# Designing a minibinder for a Sel1-like repeat protein

The target is a Sel1-like repeat protein from Mameliella.

Target sequence: MYENGLGVEQSDTLAARWYRKAADQGHASAQNSLGVMYIRGRGVAQSDKLATQWYRKSADQGYRYAQYSLGVMYEEGRGVPASPAEAARLYVEGLKLGDDWAVERDVSDWDQATARAMQEKLKKRDLYDGPVDGQIGPDSRDAMRALLPN

Starting binder sequence: DMIELVKSILAQLEDMEKKSQDPKLKKRIRKLKKQMKKLLKLAKANKAAGPGSGSKKTEKILEKILAKLIAEFAEITHEFDNEMAKIARRNQ

This is the structural model for those sequences.
Amino acid sequence: MYENGLGVEQSDTLAARWYRKAADQGHASAQNSLGVMYIRGRGVAQSDKLATQWYRKSADQGYRYAQYSLGVMYEEGRGVPASPAEAARLYVEGLKLGDDWAVERDVSDWDQATARAMQEKLKKRDLYDGPVDGQIGPDSRDAMRALLPN
Amino acid sequence: DMIELVKSILAQLEDMEKKSQDPKLKKRIRKLKKQMKKLLKLAKANKAAGPGSGSKKTEKILEKILAKLIAEFAEITHEFDNEMAKIARRNQ
């Protein structure tokens, strides 16, 4: 997998340096990728704090993939205090920007408090009328699909 | 340094293009490949011209272009990984 690295340690260091240059120029996709490199410790020393800071910059620019990246940090309490409500908010923003990650996510991967927070947000938007039980089933997924742009 | 990175990105784009089943993504990959090849030619020409203040100014311009192309590469990589994950789920 070539995801955000170049496959070898020296190549990862080179990639991190160039992603940092692109991120410093304000390119949101590069900011998100640099965050991923900090999560994985590829080309840089691993740091949840720095990853979250770069994800935040990217998400604040409206980069759709940064919404779920930052959302997972809030769901798991990595680099920031855990917040199921903030994670759910960010997942909604990602869907509205056209990122279907939350729809495609494995049911077993959901933190239960975050799944409930997501269902509450979908219910508040009149997209979901099922129970707020943390069970992301077909009705929850259909509600999330309704947020995706066409 | 720049030359080696661009060569690595081109190899990755070639692999992604072969594996992708999404015509829109393939088109984006081909466009980026073309832009990276142009950058590679310019970087090689600048290196061959040797050191000088004009060479250093040109290098900074090429670095700014590379940063834009790396941002597009990052986005293409995310789209490609998303596609591969969906294909893997369908084959389960």

None of these binders has been made or tested, so every structure and binding effect is a computed prediction.

## The binder's N-terminus and the middle of helix 3

If D1Y is the only difference from the starting design, does predicted binding remain the same? No, it decreases. Asp1, in the loop that begins the binder, grazes the target's Leu14, Arg17 and Trp18, whereas tyrosine rests against Leu14 alone. Losing a negative charge near Arg17 may cost more than the ring's packing returns. The starting design remains the reference, the best design so far and the one on which each mutant is built.

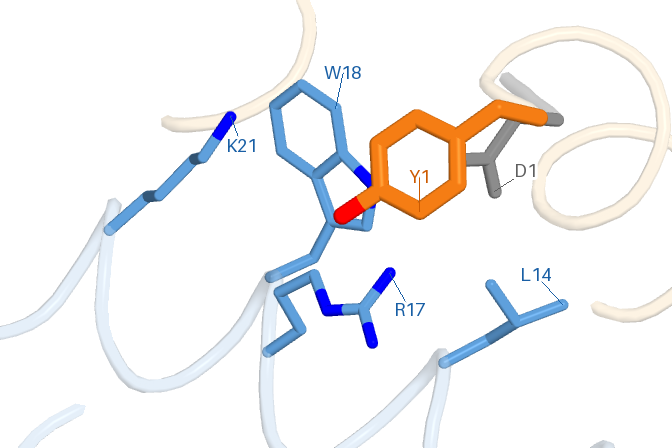
The D1Y edit, with the old side chain in gray, the new one in orange, and target residues Leu14, Arg17, Trp18 and Lys21 in blue. Each close-up shows one of several predicted models, with close polar atoms joined by dashes; some don't hold up in repeat predictions, and the text doesn't count them.

Is modelled binding impaired by A71K? Yes, severely, and the edit is dropped. Ala71, on the binder's helix 3, sits against the target's His27 and forms a backbone hydrogen bond to its Ser29. With lysine, the binder cannot be placed reliably on the target, so there are no new contacts to compare. A long, charged side chain probably does not fit where the two proteins approach so closely.

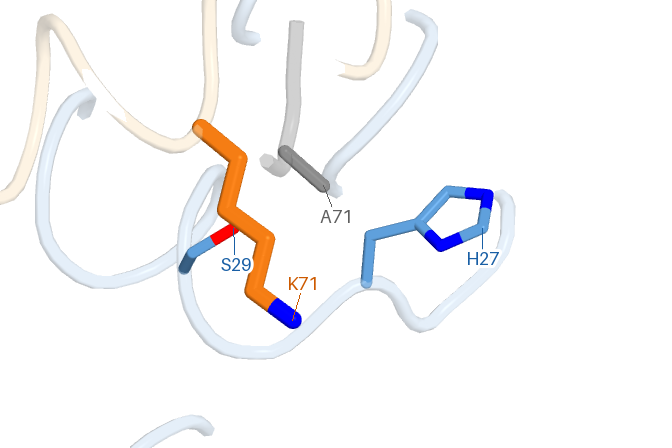
The A71K edit beside target residues His27 and Ser29.

Is the E75D mutant a weaker or stronger partner for the target? Much stronger, by prediction. Glu75 on binder helix 3 lies against the target's Tyr63. Aspartate keeps that contact and adds a hydrogen bond to the same tyrosine, suggesting that the shorter side chain positions its carboxylate better. Nearby, the binder's His78 gains packing and a hydrogen bond with target Ser33, and binder Asn82 meets target Tyr65, although binder Met2 leaves target Trp18. This mutant becomes the reference.

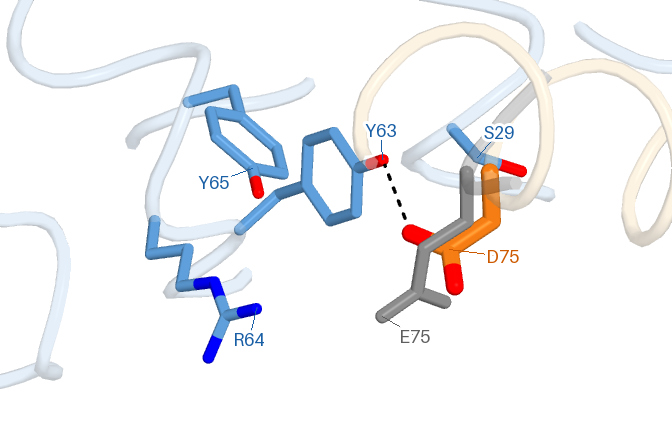
The E75D edit with target residues Ser29, Tyr63, Arg64 and Tyr65.

Compare the A74K mutant with the reference: which is expected to bind more tightly? The reference, by a wide margin. The binder's Ala74, about a turn along helix 3 from Ala71, rests its methyl group on the target's Ser29. The lysine mutant yields no trustworthy model of the complex. The likely reason is a lack of room for a long side chain, and alanine stays.

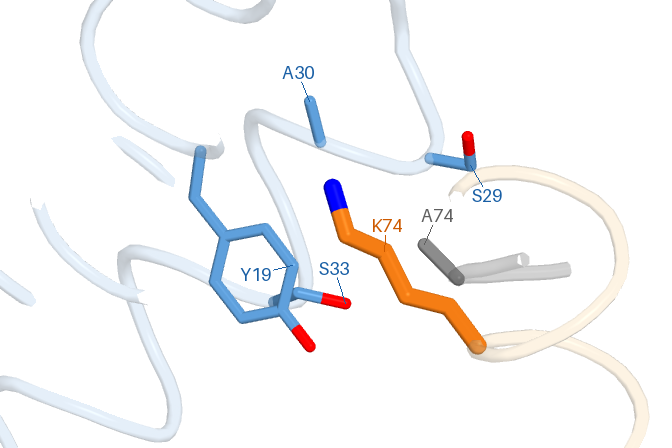
The A74K edit among target residues Tyr19, Ser29, Ala30 and Ser33.

What is the verdict on D1E? Neutral, according to the prediction. In the current reference, the binder's Asp1 brushes the target's Leu14 and Arg17, and glutamate makes similarly faint contact with Leu14 and Trp18. Unlike tyrosine, it preserves the negative charge, which may be why it is tolerated. The reference keeps Asp1.

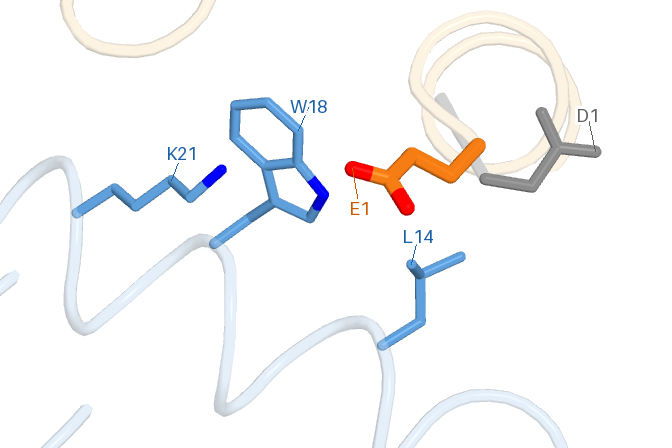
The D1E edit near target residues Leu14, Trp18 and Lys21.

If A71N alone is added to the reference, does computed binding stay the same? No, it falls, and the edit is set aside. Like alanine, asparagine contacts the target's His27. It also presses against target Ser29, hydrogen bonds to it, and bonds to the backbones of Ser29 and Ala30. Elsewhere, binder Met2 returns to target Trp18, but the binder's His78 and Asn82 lose their contacts with target Ser33 and Tyr65, respectively. Together with A71K, this suggests that extra bulk here disturbs the seating of helix 3, even when it brings new hydrogen bonds.

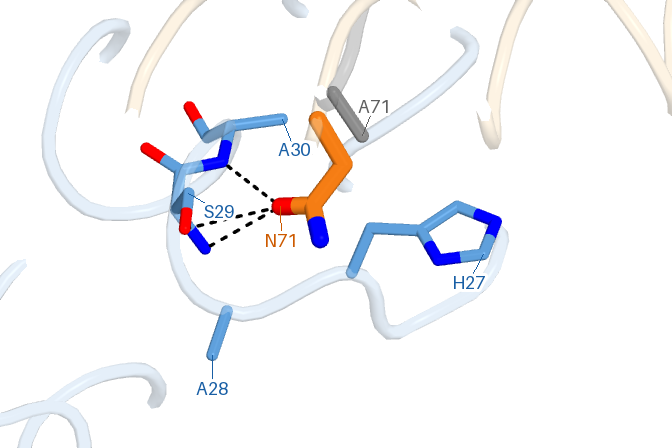
The A71N edit with target residues His27, Ala28, Ser29 and Ala30.

## Binder helix 1 and the target's tyrosines

Does M16H impair predicted binding? No, it is preserved. Neither methionine nor histidine at this position on binder helix 1 makes lasting contact with the target, so the change to a more polar ring probably has little to act on at the interface. Met16 is retained.

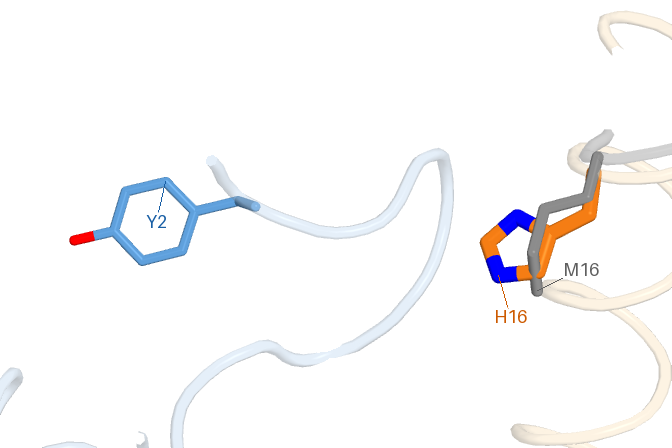
The M16H edit, shown with target residue Tyr2.

Does D75L make the binder a weaker or stronger partner? Far weaker, the modelling indicates. Leucine lies against the target's Tyr63 and Tyr65, but its side chain cannot make the hydrogen bond that binder Asp75 forms with Tyr63. The binder's His78 also loses its bonds to target Asn32 and Ser33 and its packing against Ser33, while binder Met2 regains target Trp18. Since both glutamate and leucine fare much worse than aspartate, position 75 seems to need a short side chain that accepts a hydrogen bond. Asp75 stays.

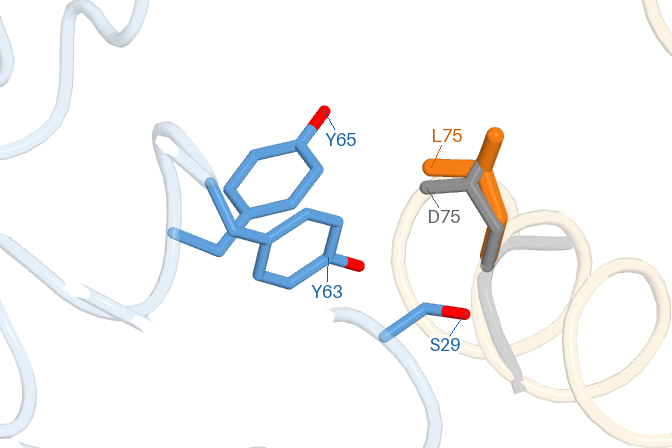
The D75L edit beside target residues Ser29, Tyr63 and Tyr65.

Which is predicted to bind more tightly, the H78N mutant or the reference? Neither; they look equivalent. His78 on binder helix 3 hydrogen bonds to the target's Asn32 and Ser33 and nestles against Ser33, Tyr63 and Tyr65. Asparagine keeps the Tyr65 contact and hydrogen bonds to Tyr63 instead. The new bond may compensate, or the old ones may contribute little, which cautions against blaming the D75L result on their loss. The reference keeps His78.

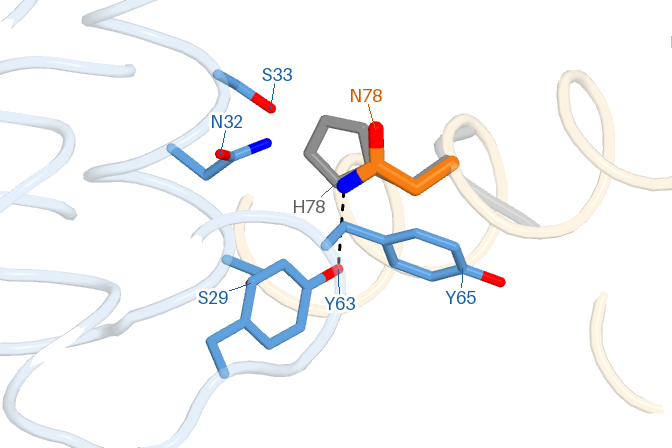
The H78N edit among target residues Asn32, Ser33, Tyr63 and Tyr65.

What is the predicted verdict on D15E? Neutral. Asp15 on binder helix 1 touches the target's Tyr2 and hydrogen bonds to it, while the longer glutamate holds no stable contact. That interaction therefore seems to be worth little, as is common for polar contacts that compete with water. The edit is not carried forward.

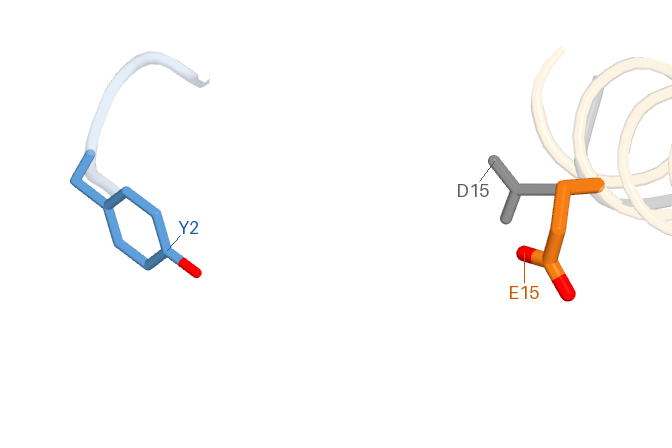
The D15E edit and target residue Tyr2.

## The surface around target Trp18

With L5M as the only change to the reference, is binding expected to remain the same? No, it is expected to increase. Leu5 on binder helix 1 lies against the target's Leu14 and Trp18. Methionine keeps both contacts and also reaches target Ala15, and binder Met2 settles back onto Trp18. The longer, unbranched side chain plausibly follows this hydrophobic surface more closely. L5M joins E75D in the new reference.

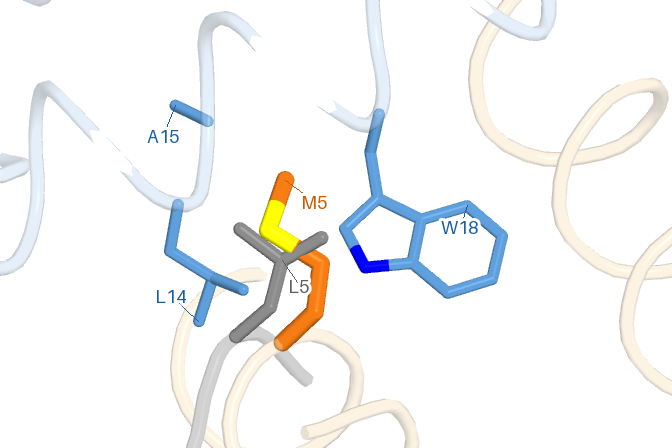
The L5M edit with target residues Leu14, Ala15 and Trp18.

Is computed binding impaired by A67I? Not at all; it is enhanced. Ala67 on binder helix 3 touches only the target's Ala22, whereas isoleucine spans Trp18, Lys21, Ala22 and Gln25. It probably fills space that alanine leaves open, since even lysine and glutamine offer nonpolar stretches to lean on. The binder's His78 also gains a hydrogen bond to the backbone of target Ser29 and a contact with Asn32, while binder Met2 again leaves target Trp18. A67I is carried into the reference.

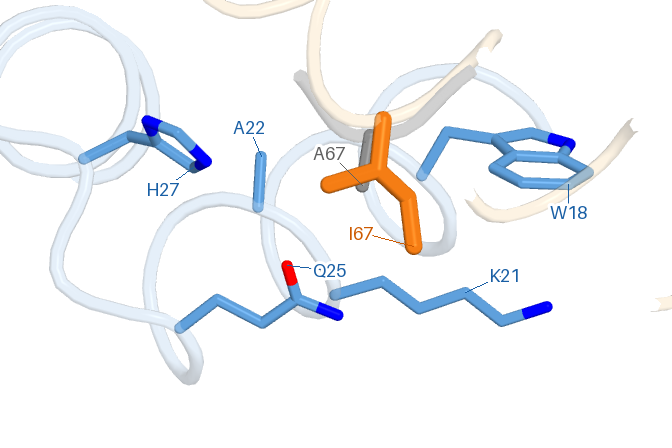
The A67I edit among target residues Trp18, Lys21, Ala22 and Gln25.

## The C-terminal part of binder helix 3

Is the R89L mutant a weaker or stronger partner for the target? Apparently neither, in the prediction. The binder's Arg89 lies along the target's Glu104, forming a salt bridge with it and a hydrogen bond to its backbone. Leucine only skims that residue. A salt bridge near the end of a helix may bring little net benefit, because it ties down a flexible side chain that water solvates well. The reference is unchanged.

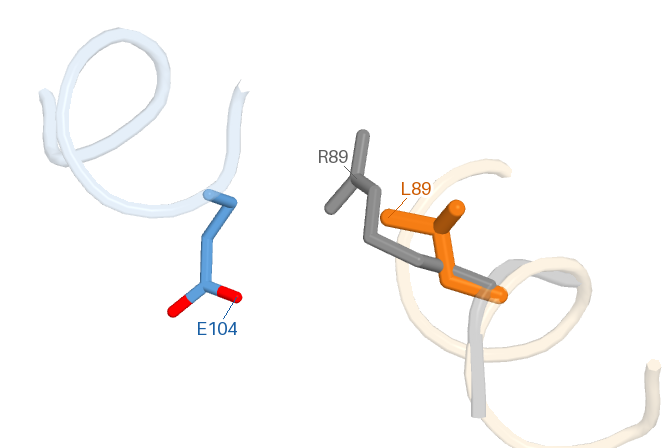
The R89L edit beside target residue Glu104.

Set the F80L mutant against the reference: which has the tighter modelled binding? Neither, as they come out about level. The ring of binder Phe80 rests on the target's Tyr2, and the smaller leucine makes no persistent contact. Elsewhere, binder Glu4 comes to lie against target Leu14. Either the aromatic contact is minor or the new one offsets its loss. Phe80 is kept.

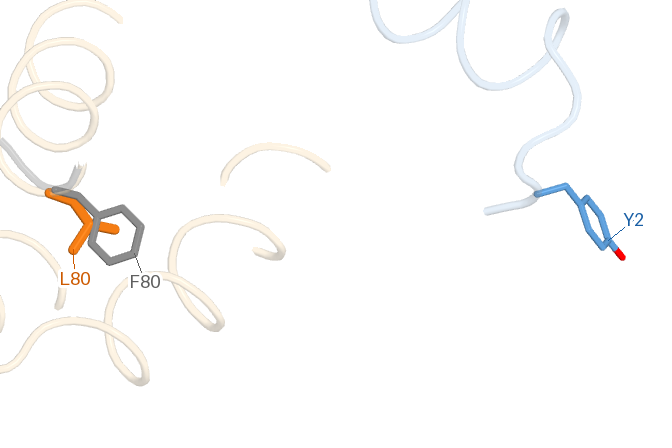
The F80L edit with target residue Tyr2.

And the verdict on H78Q? Neutral for predicted binding. Binder His78 now hydrogen bonds to the target's Asn32, Ser33 and the backbone of Ser29, and fits against Asn32, Ser33, Tyr63 and Tyr65. Glutamine retains just the bond to Asn32 and the contact with Tyr65. Histidine, asparagine and glutamine all touch Tyr65 and find a hydrogen bond partner, which may be all this position requires. His78 remains.

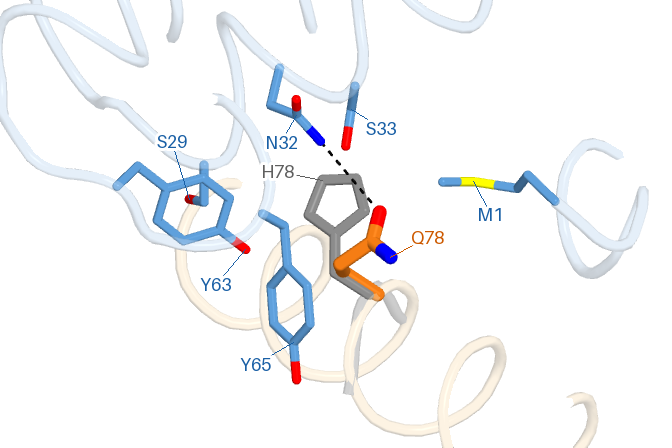
The H78Q edit among target residues Ser29, Asn32, Ser33, Tyr63 and Tyr65.

## The rim at target Leu14, Glu104 and Tyr2

If E4V is the only difference from the reference, does predicted binding hold steady? Yes, it stays about the same. Glu4 on binder helix 1 hardly reaches the target's Leu14, while valine makes firmer, hydrophobic contact with it. Meanwhile, binder Asp1 loses a hydrogen bond that it makes to target Trp18 in the reference. The changes may cancel, or both may be small, and the edit is not adopted.

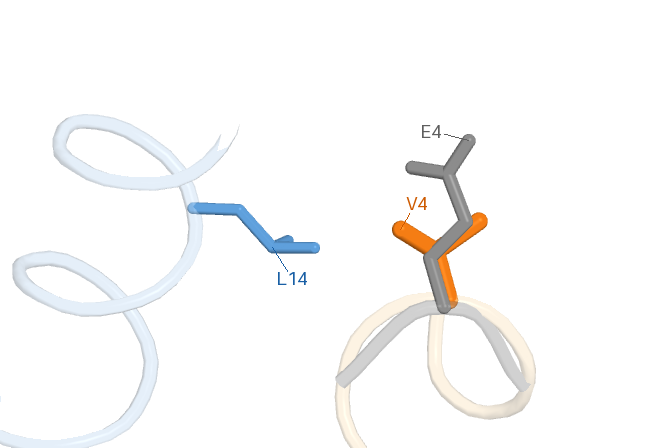
The E4V edit next to target residue Leu14.

Is binding expected to suffer from R89H? No, the model has it preserved. Histidine makes only glancing contact with the target's Glu104, giving up arginine's salt bridge and hydrogen bond. At target Trp18, binder Met2 regains contact and binder Asp1 loses its hydrogen bond. As with leucine, the result suggests that the pairing with Glu104 is dispensable. The reference keeps Arg89.

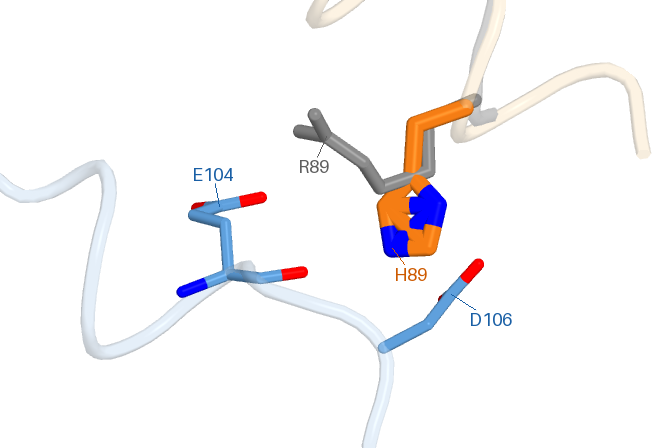
The R89H edit with target residues Glu104 and Asp106.

On a reference that now includes L5M and A67I, does D15E give a weaker or stronger partner? Neither, by prediction. Here the binder's Asp15 already lacks a lasting contact with the target, and glutamate gains none. This agrees with the earlier sign that its bond to target Tyr2 matters little, and Asp15 stays.

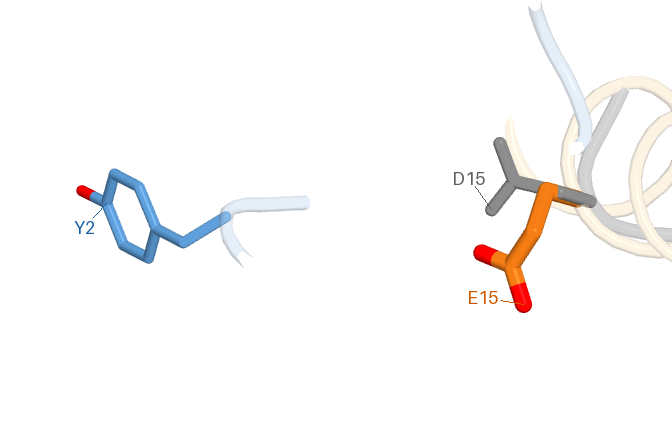
The D15E edit, drawn with target residue Tyr2.

## The whole interface

The best design overall carries L5M, A67I and E75D. It is predicted to bind far better than the starting design, and its interface is modelled with confidence.

Final binder sequence: DMIEMVKSILAQLEDMEKKSQDPKLKKRIRKLKKQMKKLLKLAKANKAAGPGSGSKKTEKILEKILIKLIAEFADITHEFDNEMAKIARRNQ

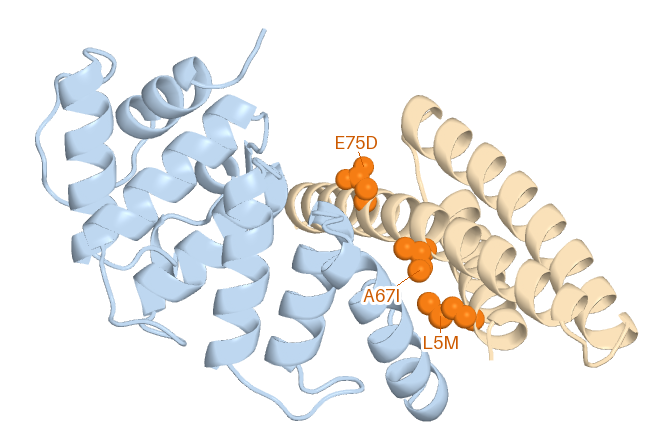
The whole final complex, with the target in pale blue, the binder in pale orange, and the side chains changed by L5M, A67I and E75D as orange spheres.

The predictions favor fuller hydrophobic coverage around the target's Trp18, with a flexible methionine at binder position 5 and a bulkier isoleucine in place of alanine at 67. The binder's Glu63, Leu66 and Ile70 also contact Trp18, though no mutant probes their worth. The same is true of the salt bridges from binder Glu79 to target Arg64 and from binder Lys86 to target Asp100.

Where helix 3 passes the target's His27 and Ser29, the predictions favor small side chains, with alanine at binder positions 71 and 74. At 75 they favor aspartate, a short hydrogen bond acceptor for target Tyr63. Binder position 78 is more permissive, accepting histidine, asparagine or glutamine against target Tyr65, and the edits tried at 4, 15, 16, 80 and 89 make little predicted difference.

The choices to avoid in the binder, on these predictions, are extra bulk at 71, lysine at 74, a longer acid or a nonpolar leucine at 75, and tyrosine in place of the acidic residue at position 1.